# Substitutions at the interface of a nanobody designed against FhuC

The starting design was a 126-residue nanobody that sat, mainly through CDR2 and CDR3, against FhuC, the ATP-binding protein of an iron(3+)-hydroxamate importer. All structures and outcomes here are computed predictions, with no affinity measurements behind them.

Target sequence: MESSHDIFRLHEITVHYGARCALERVTAQIPCGGLVALVGPNGAGKSTLLKALLGWLPLTRGEVRLGDRHPSHLHPRLAYLPQRAEVEWDFPVSVREVVAQGRWPVRGYFGRLTAADWQRVDEALEELDLTAFGGEQIRRLSGGQQQRMFLARAVAQGADIFLLDEPFTGLDLAATAELLHLLHRWRGQGRTVIAAVHDLPLVRVHFAHALLLDTRLVAAGSVDAVLTDDNLAAAYRQRIPVLGARP

Starting nanobody: QVQLVESGGGLVQAGGSLRLSCAASGLTSSIHNMAWFRRAPGKEREFVAAIEWILGITYYADSVKGRFTISRDHAKNTVSLQMNSLRPEDTAVYYCAAQGPGDLKNPFDPDDYDYWGQGTRVTVSA

Backbone model:
Amino acid sequence: MESSHDIFRLHEITVHYGARCALERVTAQIPCGGLVALVGPNGAGKSTLLKALLGWLPLTRGEVRLGDRHPSHLHPRLAYLPQRAEVEWDFPVSVREVVAQGRWPVRGYFGRLTAADWQRVDEALEELDLTAFGGEQIRRLSGGQQQRMFLARAVAQGADIFLLDEPFTGLDLAATAELLHLLHRWRGQGRTVIAAVHDLPLVRVHFAHALLLDTRLVAAGSVDAVLTDDNLAAAYRQRIPVLGARP
Amino acid sequence: QVQLVESGGGLVQAGGSLRLSCAASGLTSSIHNMAWFRRAPGKEREFVAAIEWILGITYYADSVKGRFTISRDHAKNTVSLQMNSLRPEDTAVYYCAAQGPGDLKNPFDPDDYDYWGQGTRVTVSA
Repeated sequence: MESSHDIFRLHEITVHYGARCALERVTAQIPCGGLVALVGPNGAGKSTLLKALLGWLPLTRGEVRLGDRHPSHLHPRLAYLPQRAEVEWDFPVSVREVVAQGRWPVRGYFGRLTAADWQRVDEALEELDLTAFGGEQIRRLSGGQQQRMFLARAVAQGADIFLLDEPFTGLDLAATAELLHLLHRWRGQGRTVIAAVHDLPLVRVHFAHALLLDTRLVAAGSVDAVLTDDNLAAAYRQRIPVLGARP
Repeated sequence: QVQLVESGGGLVQAGGSLRLSCAASGLTSSIHNMAWFRRAPGKEREFVAAIEWILGITYYADSVKGRFTISRDHAKNTVSLQMNSLRPEDTAVYYCAAQGPGDLKNPFDPDDYDYWGQGTRVTVSA
């Protein structure tokens, strides 16, 4: 059993976009090996925090570490999954070709993928139940299949830490349930999922840990300790506490 | 070899619009991001916008979000920047850039871009 117990350590994370403060002195620990939710109102800094965990942003102050490493040195372990709405689905590219992007980091800008790289692509497609769709154009996929394609790309990369930006948005009930089932299986395998999620009832049922943001950290810890009426009122600025009407 | 040539710069009054274009040659399917950066007189180069070449995912500097739109035309191997509601502080030389493969290559960091155009000047008068 590996003792490499990775924890993201966030210390005084502060990010500005010009004069606008997107994150202010966020200090927290994010455990690996489970499902972690980033929650809060729109504009609370959820996507900014995901980018900080990736090492993409200059920090006004503070630092992010995974264990003793800066995130920029964690390739191939980290994968970022974009929101589906940000993708131009009409671009003529096959599912297999998108998943193959996960293998590019070792080839340089003129390299070609080897037979071993293509084998890993095909294995990732199989894990995500997309083998039959490998030759299909990405525009032909259902919303659930689109998400599984991005997960397959991350698996082909060899990632074990998945940073998901609103992965459930726009999915119907059946596709959401399928994705959650997969994420719970991944948790059982020791993979880490950190997701920005707006659906609080979903977080209460399926996530073990949460960070509640409103530019600064309102609360972090177990979901039950984070999603209290007092914390939600503080983050959502006097909004009526949300009762889970829909799990 | 990847070569990038910008066009479309010029003089425009505040509140106006301008469309920059970047023609790329030598592109392969291995290009991850294409982007626009700018350098105002006496300042360092700053990020403006980026687009993933294959999937079209976009990134914008906060100062231009809502006013600028990056897009790509795969048939012509071009990337464009539509600039609306221009302000005098948008005055700069605008550079097109292309980023080679790499999943964790930072779309915002100019040091992560491998190919650069010569730039096109945009001047926004008050």

Numbering is sequential along each chain and follows no antibody scheme. In CDR2, binder L55 rested among target V87, V98 and F150 and made a backbone-to-backbone hydrogen bond with target E88. Beside it, binder I54 met target F91 and V93, and binder I57 met target P82, E86 and V87. Binder Y59, N106, P107 and F108 gathered around target W56. From the framework, D62 and R72 formed salt bridges with target R20 and E88, respectively.

## 1. L55->N, I57->K, P101->V

Two substitutions put polar side chains into the CDR2 cluster around target V87, and the third replaced a proline that touched target Y109. The variant ranked far lower than the parent and could not be placed reliably on the target. Loss of nonpolar packing was a plausible cause, although no single substitution could be blamed.

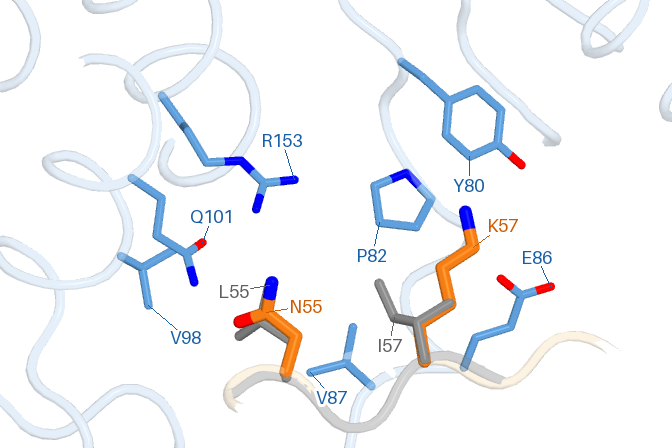
Binder L55->N and I57->K are overlaid on the parent's pose, with old side chains gray, new ones orange and target residues, including P82, V87 and V98, blue. Only one of the repeated predictions is pictured each time, with dashes for its possible hydrogen bonds; the text counts only contacts that most of the models share.

## 2. G56->Y

Binder G56, which only grazed target E86 and E88, became tyrosine. The substitution was predicted to weaken binding greatly. No dependable pose emerged, perhaps because this turn needed glycine's backbone freedom or lacked room for a ring.

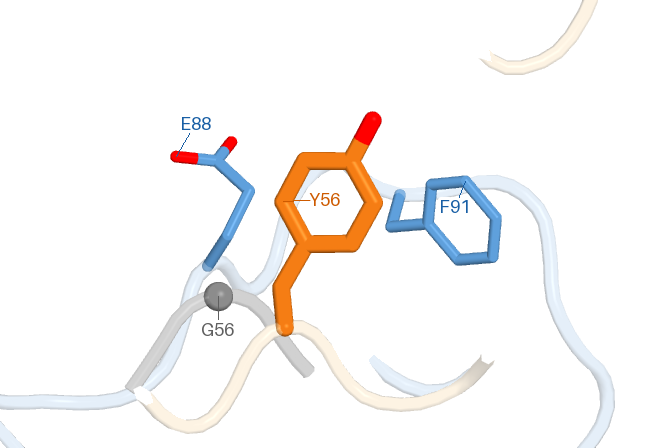
Binder G56->Y is shown with target E88 and F91.

## 3. L55->H

Histidine replaced the binder leucine lying against target V87, V98 and F150. The modelled interface deteriorated sharply, leaving the pose uncertain. A polar ring probably suited this hydrophobic patch poorly.

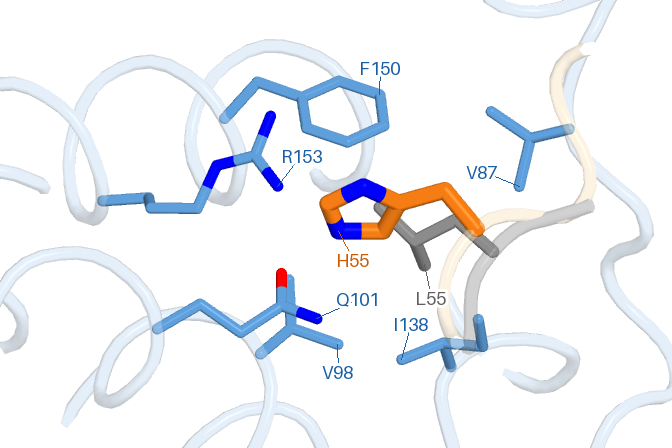
Binder L55->H is overlaid on the parent's pose beside target V87, V98 and F150.

## 4. L104->I

Binder L104, in contact with target H75, was exchanged for its isomer. The variant ranked about level with the parent and was not kept. Isoleucine found no consistent partner, while binder H32 gained contact with target W104, possibly offsetting the loss.

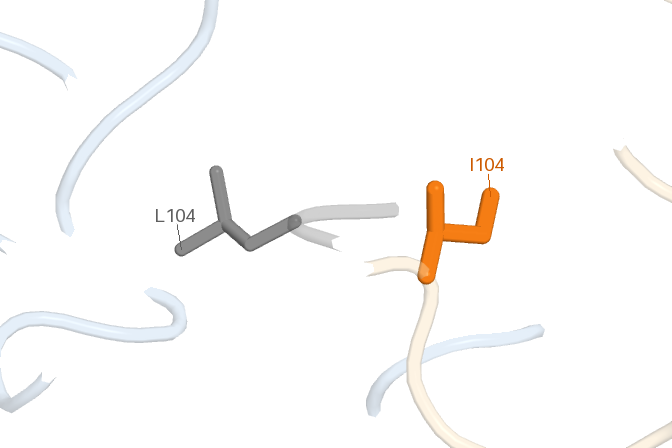
Binder L104->I is shown with the parent overlaid on the variant's pose and no target residue near enough to draw.

## 5. T58->I, P101->Y, Y115->K

In the parent, T58 brushed target E86, P101 lay against target Y109, and Y115 had no lasting contact. The variant outperformed it in silico and became the new parent.

Binder Y101 hydrogen-bonded to target Q101 and leaned on target W104, and binder K115 reached target F110. Binder I58 made no stable contact, and binder L104 left target H75. The new contacts may have helped, but the gain could not be assigned to any one substitution.

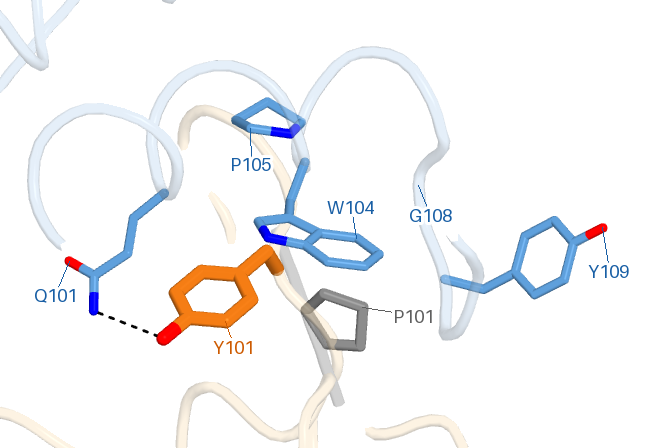
Binder P101->Y is shown with target Q101, W104 and Y109.

## 6. Q99->L, Y101->W, P107->M

Three CDR3 residues changed: Q99, which skimmed target F110; Y101, which engaged target Q101 and W104; and P107, which rested on target W56. The variant ranked far worse. Without a trustworthy pose the cause was unclear, though added bulk or the loss of proline's rigidity could have disturbed the loop.

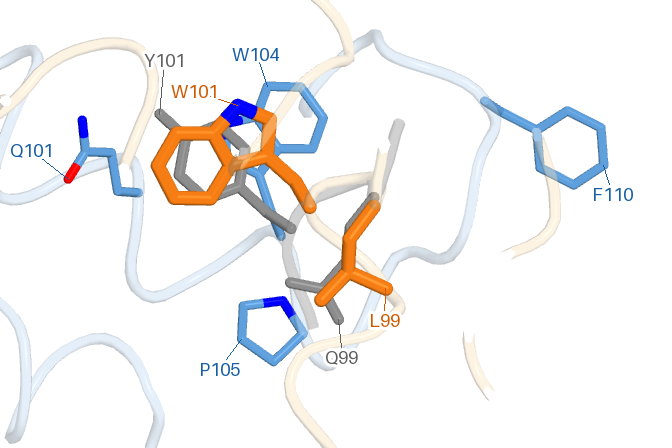
Binder Y101->W and Q99->L are shown with target Q101, W104 and F110.

## 7. A98->K

Lysine replaced binder A98, which had no regular target partner. Predicted binding was essentially unchanged, and the parent was retained. Lysine also stayed out of the interface, which probably explained the neutral result.

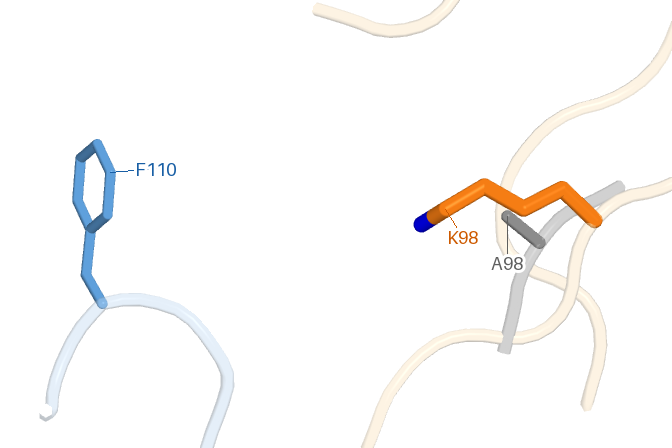
Binder A98->K is shown with target F110.

## 8. D103->T

Binder D103, lying against target H75, became threonine. The modelled interface improved, and the substitution was carried forward.

Binder T103 formed a hydrogen bond with target Q157. Elsewhere, binder L104 regained target H75, while binder Y59 lost target W56. A small, neutral side chain with a hydroxyl may have fitted here better than a carboxylate, which is costly to remove from water.

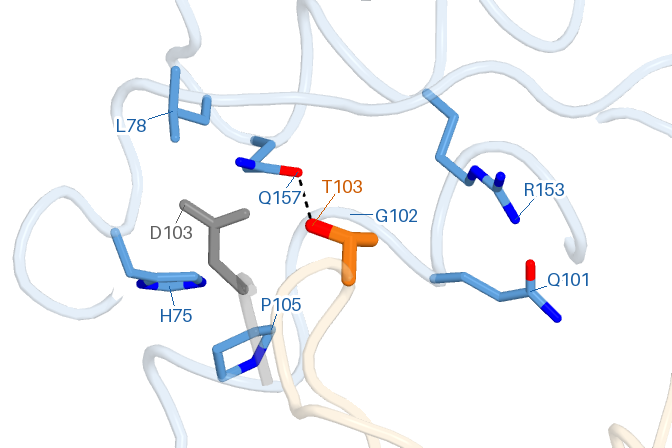
Binder D103->T is shown with target H75, Q101, R153 and Q157.

## 9. Y101->P

Binder Y101, which hydrogen-bonded to target Q101 and touched target W104, reverted to the original proline. This variant ranked higher and became the parent.

Proline now lay against target W104 and F110, rather than Y109 as at the start. Binder T103 gained contact with target Q101, and binder Y59 returned to target W56. However, binder L104 lost target L78, and binder K65 approached the similarly charged target R20. Removing tyrosine may have let binder T103 settle closer, suggesting that the preferred residue at binder position 101 depended on its neighbours.

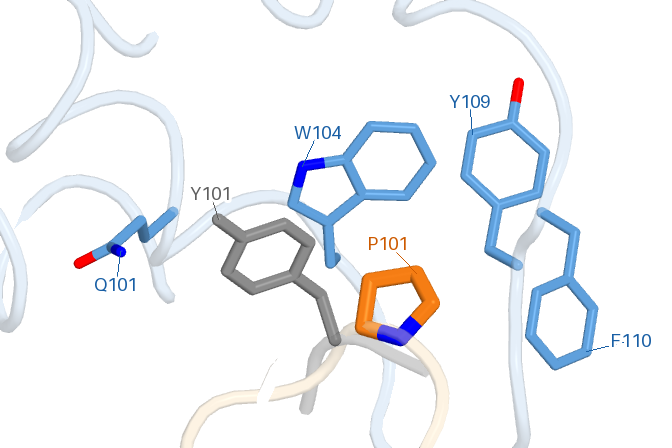
Binder Y101->P is shown with target Q101, W104, Y109 and F110.

## 10. H32->L, L104->P, D112->L

Of these binder residues, only L104 consistently touched the target, at V106 and Q157. The ranking hardly moved, so the parent stood.

Binder P104 and L112 made only glancing contacts, with target W56 and R107, respectively. Binder P101 lost target F110, but binder T103 gained a main-chain hydrogen bond with target Q101. These changes may have cancelled out.

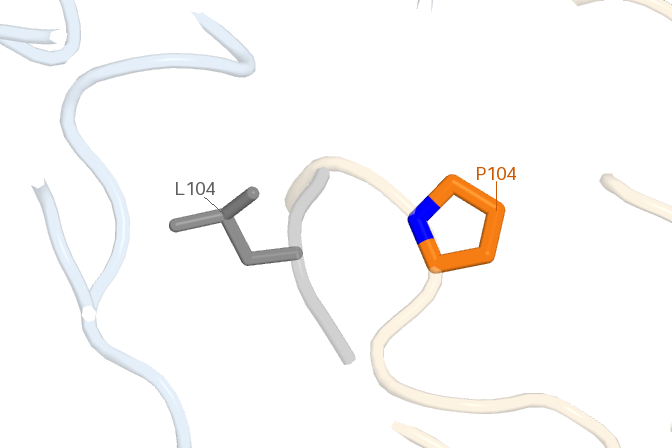
Binder L104->P is shown with the parent superposed on the variant's pose and no target residue within drawing range.

## 11. T103->F

Phenylalanine replaced binder T103, which sat against target Q101 and R153 and hydrogen-bonded to target Q157. The variant underperformed the parent in silico.

The ring contacted target H75, P76, P105 and Q157 but could not supply the hydrogen bond. Binder L104 also traded target Q157 for L78. The larger nonpolar surface apparently did not compensate for threonine's compact polar fit.

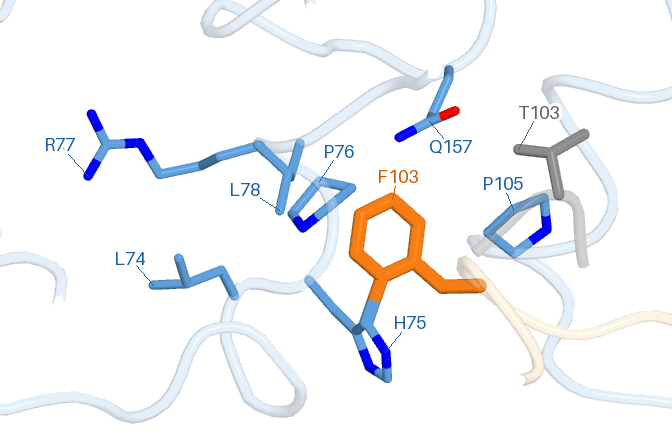
Binder T103->F is shown near target H75, P76, P105 and Q157, with the parent overlaid on the variant's pose.

## 12. L55->P, T103->F, K105->S

In the parent, L55 occupied the hydrophobic patch and bonded to the backbone of target E88, T103 bonded to target Q157, and K105 bonded to the backbone of target V106. Together, the substitutions were predicted to weaken binding severely.

The nanobody shifted. Its P55 touched target F91 and V98 without the backbone bond, and its F103 and S105 lacked their predecessors' hydrogen bonds. New interactions, including a salt bridge from binder E52 to target R153, did not make up the difference. Proline's constrained backbone and missing amide hydrogen may have disrupted CDR2, but its contribution was not isolated.

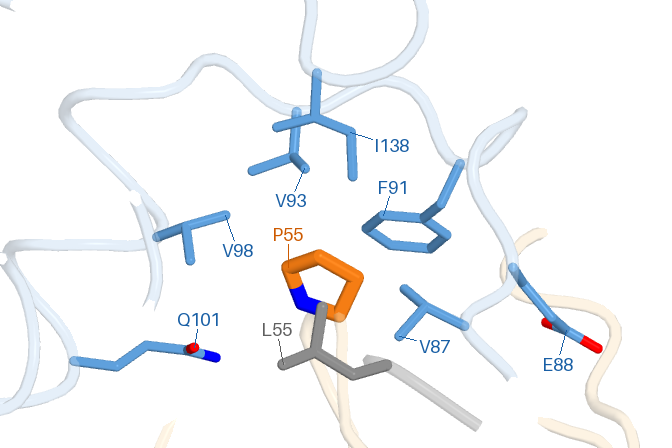
Binder L55->P is shown with target V87, E88, F91 and V98.

## 13. T103->Q

Binder T103, the partner of target Q101, R153 and Q157, became the longer polar residue glutamine. The variant ranked worse than the parent.

Glutamine touched target P105 and R153 without bonding to target Q157, which also lost contact with binder L104. Polarity alone seemed insufficient, and threonine's size and hydroxyl placement probably both mattered.

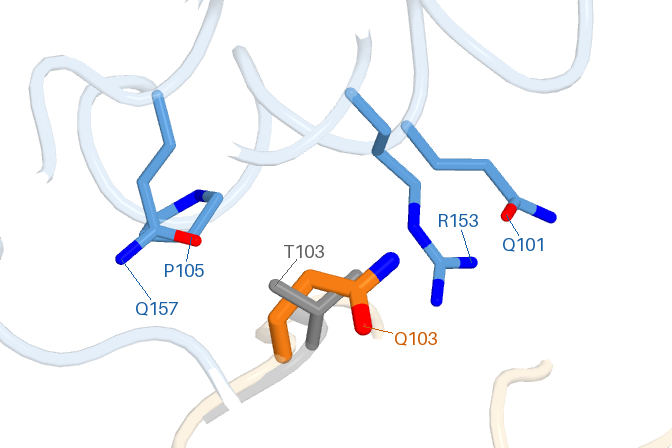
Binder T103->Q is shown with target Q101, P105, R153 and Q157.

## 14. K105->M

Binder K105, which lay along target V106 and hydrogen-bonded to its backbone, became methionine. The modelled interface deteriorated.

Methionine merely brushed target W56, and binder P101 lost target F110. Lysine's amino group had probably helped to tether CDR3, which a nonpolar chain of similar length could not do.

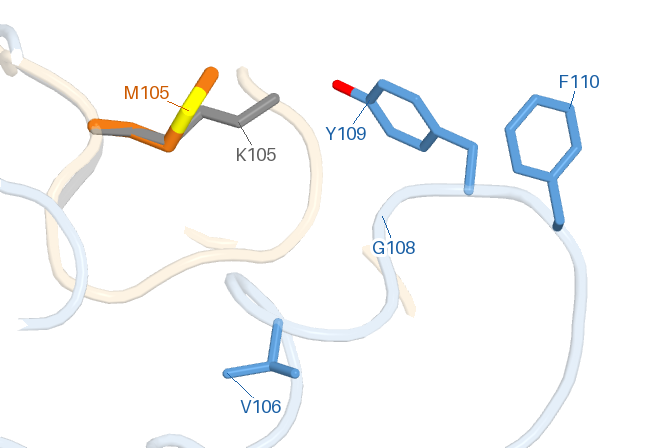
Binder K105->M is shown with target V106, G108, Y109 and F110.

## The final design and the target's preferences

Variant 9 was the best overall and ranked far higher than the starting design, from which it differed by T58->I, D103->T and Y115->K.

Final nanobody: QVQLVESGGGLVQAGGSLRLSCAASGLTSSIHNMAWFRRAPGKEREFVAAIEWILGIIYYADSVKGRFTISRDHAKNTVSLQMNSLRPEDTAVYYCAAQGPGTLKNPFDPDDYDKWGQGTRVTVSA

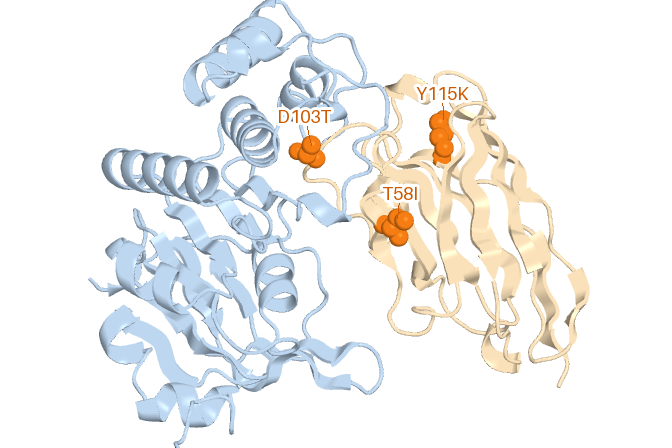
The whole final complex is shown with the target pale blue, the binder pale orange and the side chains changed by T58->I, D103->T and Y115->K as orange spheres.

The predictions favor a nonpolar CDR2, with I54, L55 and I57 covering the target surface around V87, F91, V98 and F150, and glycine kept at position 56. In CDR3, they favor a small hydroxyl side chain, T103, for target Q157, and a long hydrogen-bond donor, K105, for the backbone of target V106. With binder T103 present, they prefer proline to tyrosine at position 101, against target W104 and F110.

Binder Y59 and N106 to F108 around target W56, the framework salt bridges, and binder K115 against target F110 complete the main modelled contacts, although none was tested alone. Binder positions 98 and 104 appear more tolerant. The predictions argue against polar residues or proline at binder position 55, an aromatic ring at 56, larger side chains at 103, and removal of the amino group at 105.